User: The target is a glycosyltransferase from an unclassified Hydrococcus.

Target sequence: MRTIVIVDPLWDGHHSTYFKIFAETFLKLDCTVIALCPNPEEMYRWISSHQSIAPEQARLFDAFEFKETASVKLPVKPLRKALSSIRRWRSVAQAVRTVTKKLDKKPDLVFLLG

Starting binder: MKFFKFKVFVFDDEDDDYLVFQFEAVAAAEEAGPEEKEKLKKKFKKSLKKMKKKILKMLKKDSKDGSKEAEKKKDKILEEMVKKLEKEAV

Computed backbone of the complex, before any changes:
Amino acid sequence: MRTIVIVDPLWDGHHSTYFKIFAETFLKLDCTVIALCPNPEEMYRWISSHQSIAPEQARLFDAFEFKETASVKLPVKPLRKALSSIRRWRSVAQAVRTVTKKLDKKPDLVFLLG
Amino acid sequence: MKFFKFKVFVFDDEDDDYLVFQFEAVAAAEEAGPEEKEKLKKKFKKSLKKMKKKILKMLKKDSKDGSKEAEKKKDKILEEMVKKLEKEAV
């Protein structure tokens, strides 16, 4: 069985809709889905009410709260962009490792949305 | 209109190897011309096709999944995902 991690630190605009499209897809493929997103409760409600997802597939879904942290401010714009990307990536990697170790599940694929 | 870029990484740490897709939205400015918008749509569609292929390849590595019916079902589910993503990006 494959384990899919979906990560989006943002929830405004189209973020939640894209997140739901990916989560639905992998649950329909009988994969374990671990969601890291700002609103886990919304995802649980959506999964439970969504007709295309069988009850046994819905049980493959776990969600954890994950939000973007404060950005680093630097006087040089290109350096600030590079460091912000590195810190964002480190934050995502730490969160994925923490959750996957807690659940004792090895990820096969990680989606970074946002 | 929002467009998505994605990047695929193989994340190799001490314990695990796995694929990482990065799905970044590239916002098209409202004032962008029709030619620039059409270029972005084509790049987005191409990126989705590449993503679908990589996901399908990952799923085919499972030796339990040798039947033609199971493969067609996975392809259909992934194609539906691509269509939904294209529709939402408009």
């Amino acid at each position: 069985m494959r384990t899919i991690v979906i990560v989006d630190p943002l929830w405004d605009g189209h973020h939640s809709t894209y997140f739901k499209i990916f989560a639905e897809t992998f649950l329909k493929l009988d994969c374990t889905v671990i969601a890291l997103c700002p609103n886990p409760e919304e995802m649980y409600r959506w999964i439970s009410s969504h007709q295309s997802i069988a009850p046994e597939q819905a049980r493959l879904f776990d969600a954890f709260e994950f939000k973007e942290t404060a950005s680093v401010k630097l006087p040089v714009k290109p350096l600030r962009k590079a460091l912000s990307s590195i810190r964002r990536w480190r934050s995502v990697a730490q969160a994925v490792r923490t959750v996957t170790k807690k659940l004792d599940k090895k990820p096969d694929l990680v989606f970074l949305l946002g | 209109m929002k467009f998505f870029k994605f990047k695929v990484f193989v994340f190799d740490d001490e314990d695990d190897d796995y694929l990482v897709f990065q799905f970044e939205a590239v916002a098209a400015a409202e004032e962008a011309g029709p030619e620039e918008k059409e270029k972005l749509k084509k790049k987005f569609k191409k990126s989705l096709k590449k993503m679908k292929k990589k996901i399908l390849k990952m799923l085919k590595k499972d030796s339990k999944d040798g039947s033609k019916e199971a493969e067609k079902k996975k392809d259909k589910i992934l194609e539906e995902m691509v269509k939904k993503l294209e529709k939402e990006a408009v």

All structures and binding effects here are computed rather than measured.

If we make F23Y and E80Q in the binder, do we lose affinity?

Model: No, predicted affinity is kept. Y23 retains its backbone hydrogen bond to target L112 but leaves target F22. Q80 replaces a salt bridge to target K28 with a hydrogen bond. The pair seems tolerated, but the starting design remains the baseline.

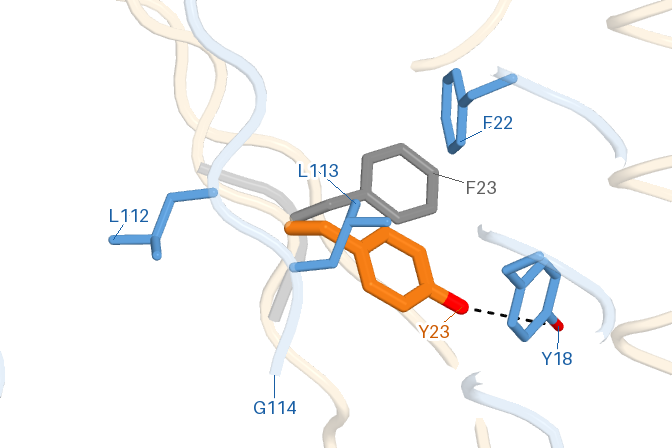
F23Y beside target F22 and L112, with the old side chain gray, the new one orange and target residues blue. The close-ups each come from a single predicted structure, whose polar contacts are dashed; the discussion ignores those that don't recur across predictions.

User: Is Y18F with F21S harmful or helpful?

Model: Neither, the prediction suggests. The binder shifts: its residue 18 moves from target P107, D108 and V110 to V96 and R97, while S21 loses the ring's contacts and the backbone pairing. The contacts don't explain why this costs so little. Neither change is kept.

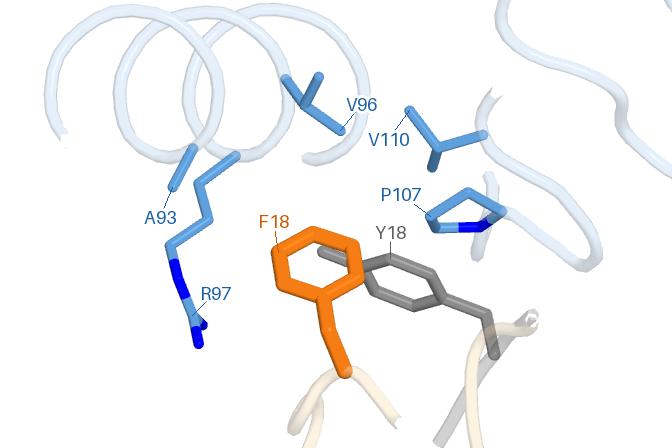
Y18F near target V96, R97 and P107, with the old binder laid onto the new pose.

User: Do F11Y and E24I leave binding intact?

Model: Yes, and predicted binding improves. On the first strand, Y11 rests against target W89 and A93, as phenylalanine did. On the second, I24 has no stable target contact, where glutamate grazed target G114. Isoleucine may favor the strand's shape, but either change could be responsible. This candidate becomes the baseline.

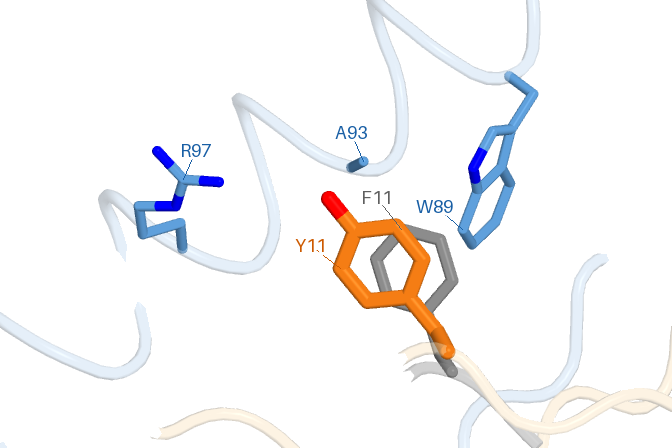
F11Y beside target W89, A93 and R97.

User: In the model, do F23L and M81Y tighten or loosen the complex?

Model: They loosen the modelled complex. L23 loses the ring's contacts with target F22 and F111. On the second helix, Y81 also leaves target F22 and hydrogen-bonds to target E24, probably a poor trade for nonpolar contact.

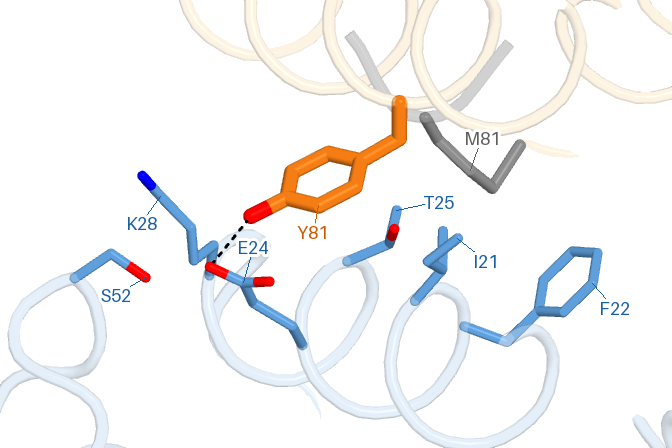
M81Y among target F22, E24, T25 and K28.

User: Tell me whether F21H with L59M binds better or worse than the baseline.

Model: Worse, by prediction. The more polar H21 loses target L109 and F111, along with the backbone bonds to target V110 and L112. On the first helix, residue 59 moves from target L29 to C31. The whole binder shifts, making the cause hard to place.

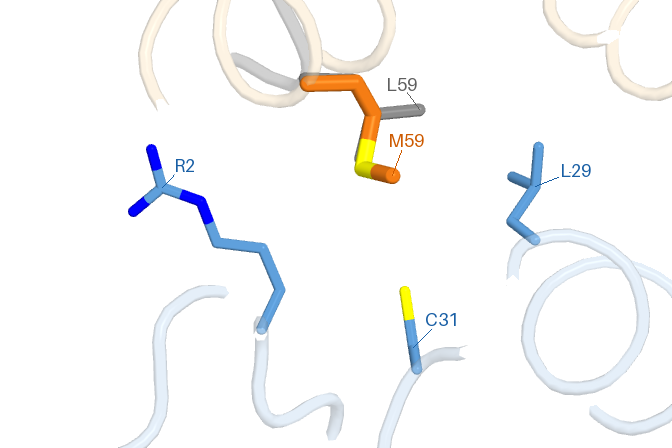
L59M near target L29 and C31.

User: If we make F23E and I77F, do we lose affinity?

Model: Yes, predicted affinity falls. The binder repositions, and E23 loses target F22 and F111 through L113, plausibly because a charge suits that nonpolar patch poorly. F77 keeps target K28 and L29 but loses T25.

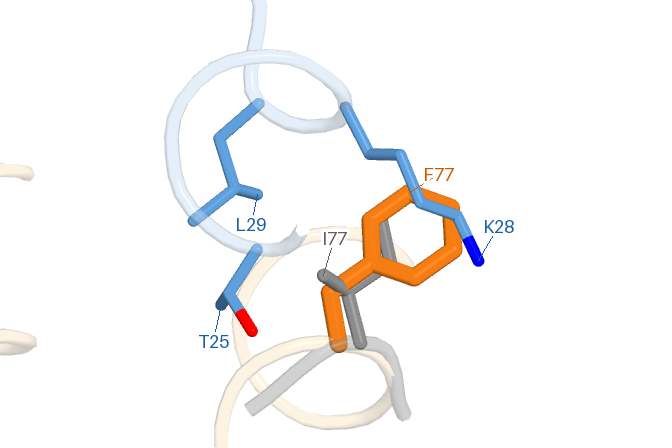
I77F beside target T25, K28 and L29.

User: Is L19F with K84R harmful or helpful?

Model: Harmful, according to the model. F19 preserves the backbone bonds to target D108 and V110 but loses leucine's contact with target L109. R84, like lysine, touches target I21 and forms a salt bridge with target E24. That points tentatively to a poor fit for the ring.

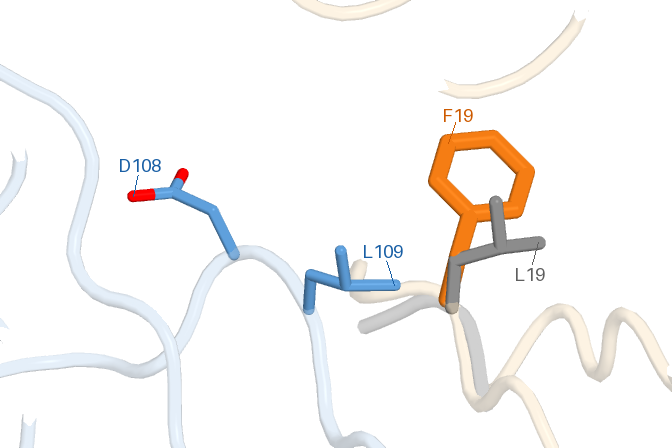
L19F beside target D108 and L109.

User: Do Q22Y and M81Y leave binding intact?

Model: No, predicted binding is severely impaired. Y22 adds target W89 to its contact with L112, while Y81 again trades target F22 for E24 and K28. Both candidates containing M81Y fare badly, though neither isolates it.

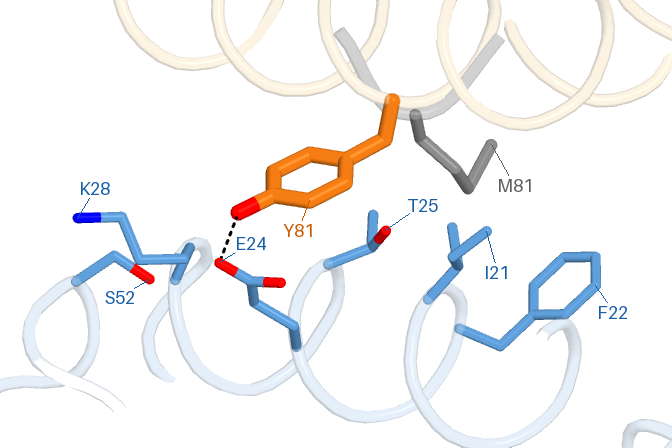
M81Y near target F22, E24 and K28.

User: Do L19R and L78F tighten or loosen the modelled complex?

Model: They are predicted to loosen it. R19 keeps its backbone pairing but loses target L109, and F78 only brushes target L29, against which leucine sat snugly. Both sites may prefer leucine's shape to something longer or bulkier.

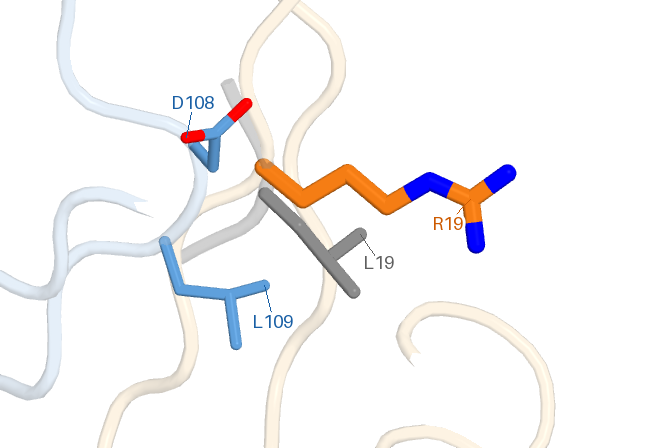
L19R beside target D108 and L109.

User: Tell me whether Q22T with E88A binds better or worse than the baseline.

Model: Worse, in the prediction. T22 still touches target L112. Near the second helix's end, A88 keeps target Y18 and has a backbone hydrogen bond to target H14, but loses glutamate's packing against target H14 and T17. Elsewhere, binder Y11 leaves target W89, and binder D13 loses its salt bridge to target R97.

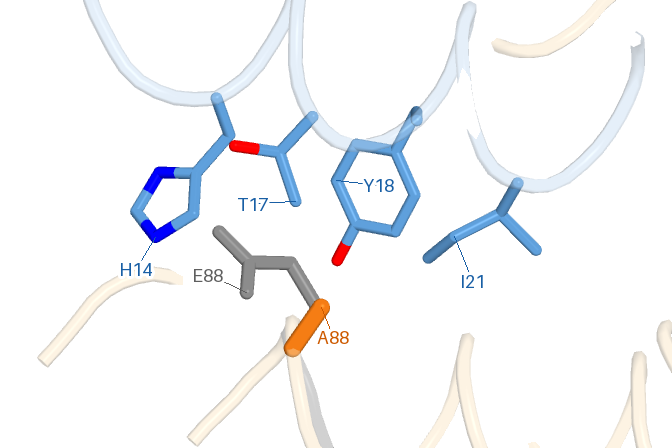
E88A near target H14, T17 and Y18.

User: If we make D15E and F21L, do we lose affinity?

Model: Yes, computed affinity falls. Loop residue 15 gives up a backbone hydrogen bond to target K106 and just grazes target K101. L21 keeps phenylalanine's partners, including target L109 and F111, though it may fill the space less well. Either change could matter.

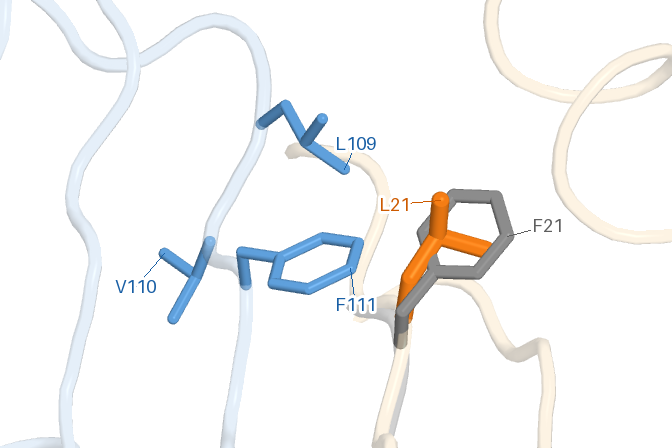
F21L against target L109, V110 and F111.

User: Is Y18M with F23I harmful or helpful?

Model: Harmful, the model suggests. Binder M18 keeps target P107 and V110 but loses D108. I23 gains a backbone bond to target G114 yet loses target F111. The extra pairing may not compensate for removing the aromatic rings.

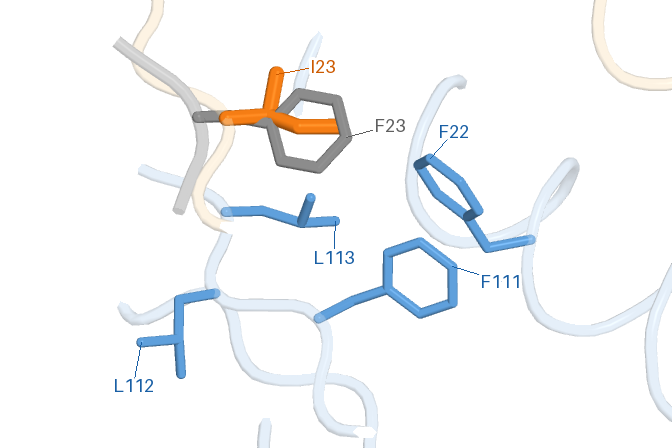
F23I among target F22, F111 and L113.

User: Do V10L and E88A leave binding intact?

Model: Yes, and predicted binding improves, making this the baseline. Residue 10, on the first strand, has no lasting target contact before or after. A88 again loses target T17 while staying with target H14 and Y18. Since E88A fares worse alongside Q22T, the accompanying change appears to matter. L10 might help the binder's own fold, but the contacts don't explain the gain.

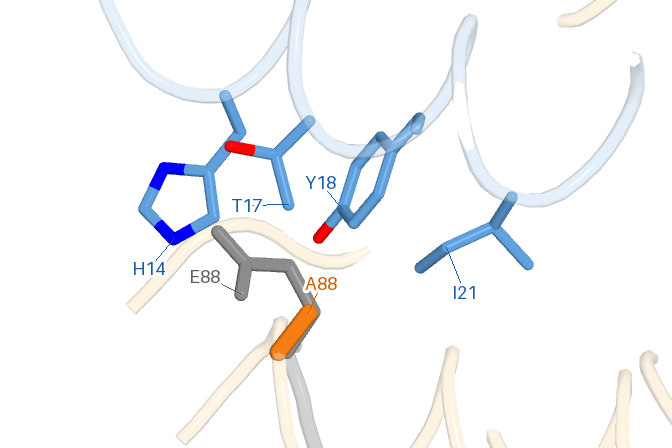
E88A beside target H14, T17 and Y18.

User: In the model, do V8I and F9Y tighten or loosen the complex?

Model: They loosen the modelled complex greatly. Neither valine nor isoleucine at 8 holds onto the target, whereas Y9 loses phenylalanine's contact with target W89. The added hydroxyl may be hard to accommodate, although V8I could also disturb the strand.

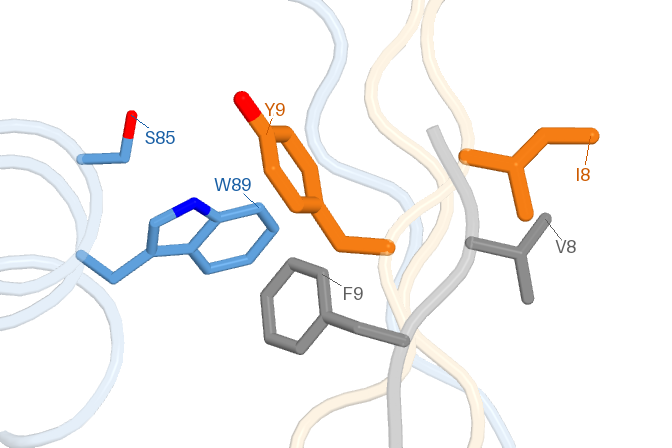
F9Y and V8I with target S85 and W89.

User: Tell me whether F3K with L85A binds better or worse than the baseline.

Model: Far worse, by prediction. Loop residue 3 has no stable target contact in either form. L85 spans target Y18, I21 and F22, while alanine reaches only target Y18, probably leaving that hydrophobic patch underfilled.

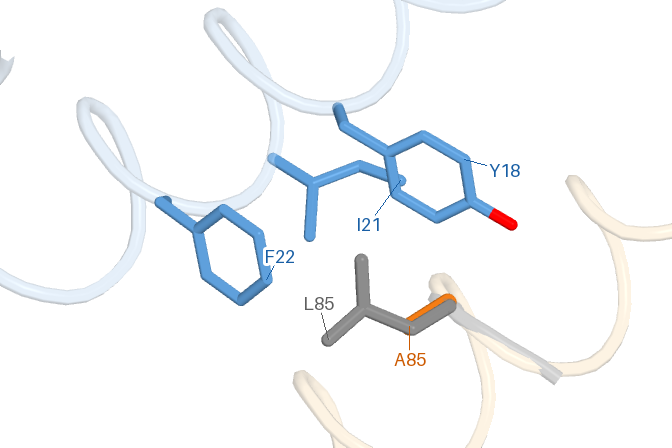
L85A facing target Y18, I21 and F22.

User: If we make F9Y and K72E, do we lose affinity?

Model: Yes, predicted affinity falls sharply. Y9 again loses target W89, and helix residue 72 makes no lasting target contact with either charge. The repeat strengthens the case against F9Y without isolating it.

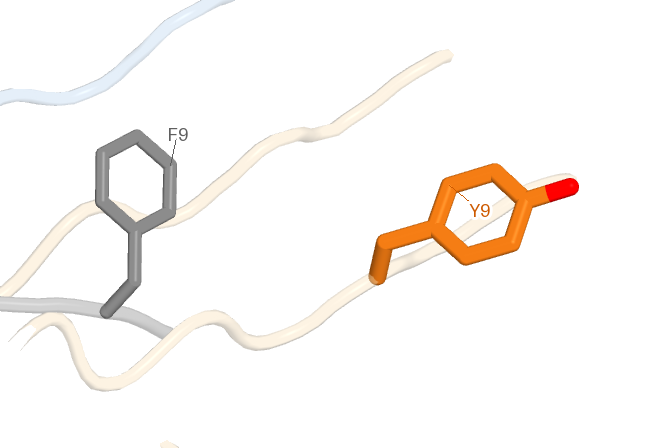
F9Y with the old binder laid onto the new pose and no target residue close enough to draw.

User: Is V8I with Y11F harmful or helpful?

Model: Very harmful, in the model. I8 still has no stable target partner. F11 keeps target W89 but loses A93, and binder E14 and D15 lose their salt bridges to target R97. The tyrosine may help position that loop, but V8I is also a suspect.

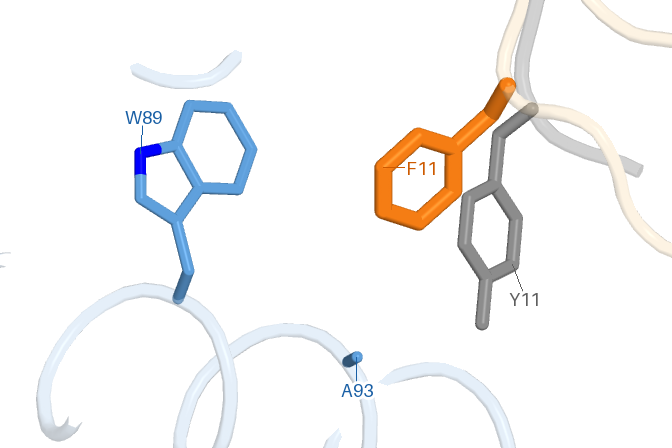
Y11F beside target W89 and A93.

User: Do F23L and D62Y leave binding intact?

Model: No, predicted binding suffers greatly. The binder shifts, and L23 loses target F22, F111 and L113, plus the backbone bond to target L112. Loop residue Y62 still touches target R2, but a backbone hydrogen bond replaces the salt bridge. Losing either the ring or the charge could contribute.

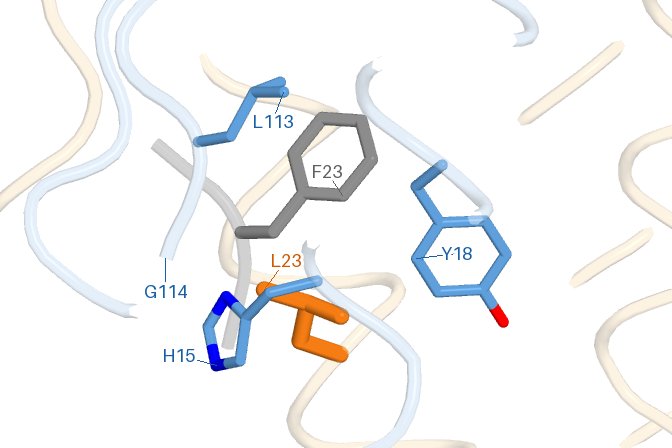
F23L near target Y18, L113 and G114, with the old binder laid onto the new pose.

User: Do F9Q and F23Y tighten or loosen the modelled complex?

Model: They are predicted to loosen it greatly. Q9 loses target W89, and Y23 trades target F22 and F111 for target Y18. Because F23Y is tolerated in an earlier candidate, polar Q9 is the likelier cause, though the baseline differs.

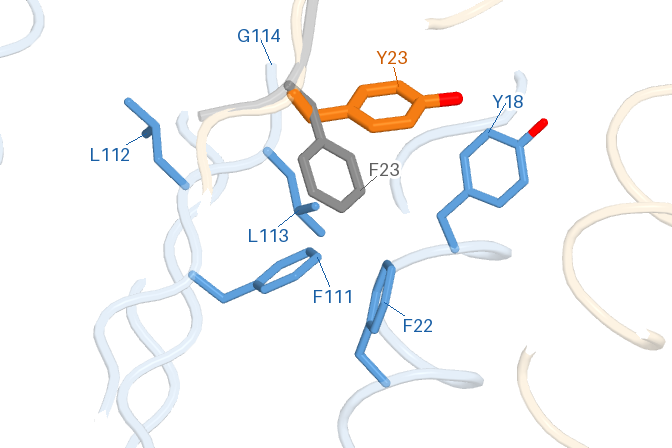
F23Y among target Y18, F22, F111 and L113.

User: Which design is best overall?

Model: The one carrying V10L, F11Y, E24I and E88A. It is predicted to bind far better than the start, and its interface is modelled with confidence.

Final binder: MKFFKFKVFLYDDEDDDYLVFQFIAVAAAEEAGPEEKEKLKKKFKKSLKKMKKKILKMLKKDSKDGSKEAEKKKDKILEEMVKKLEKAAV

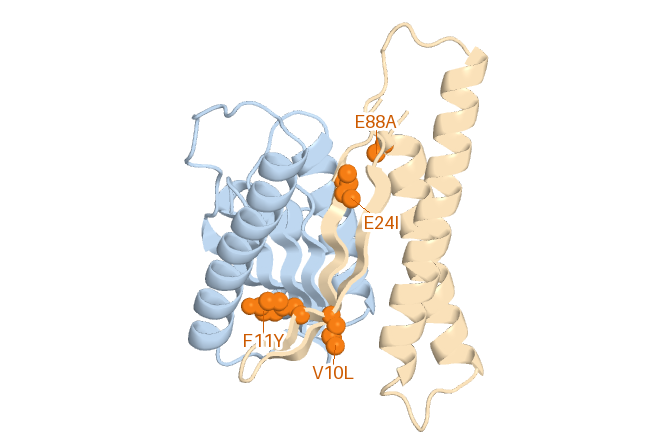
The final complex, with the target pale blue, the binder pale orange and the changed side chains as orange spheres.

User: What does this target want from a binder?

Model: The predictions favor a strand whose L19, F21 and F23 pair backbone to backbone with target D108, V110 and L112. Their side chains cover target L109, F111 and F22, with leucine preferred at 19 and an aromatic ring at 23. Phenylalanine is the safest choice at 21, though a shifted candidate with serine holds level.

On the neighboring strand, they favor F9 and Y11 against target W89, followed by acidic residues at 13 to 16 facing target R97. On the second helix, they favor nonpolar L78 against target L29, and M81 and L85 around target F22, with E80 and K84 forming salt bridges to target K28 and E24. Binder L10, I24 and A88 belong to the best design, but their separate contributions are unknown.

Since the changes come in pairs, the cautions are inferences. The predictions disfavor polar groups at binder position 9, isoleucine at 8, nonaromatic residues at 23, bulky rings at 19, 78 or 81, and a small side chain at 85.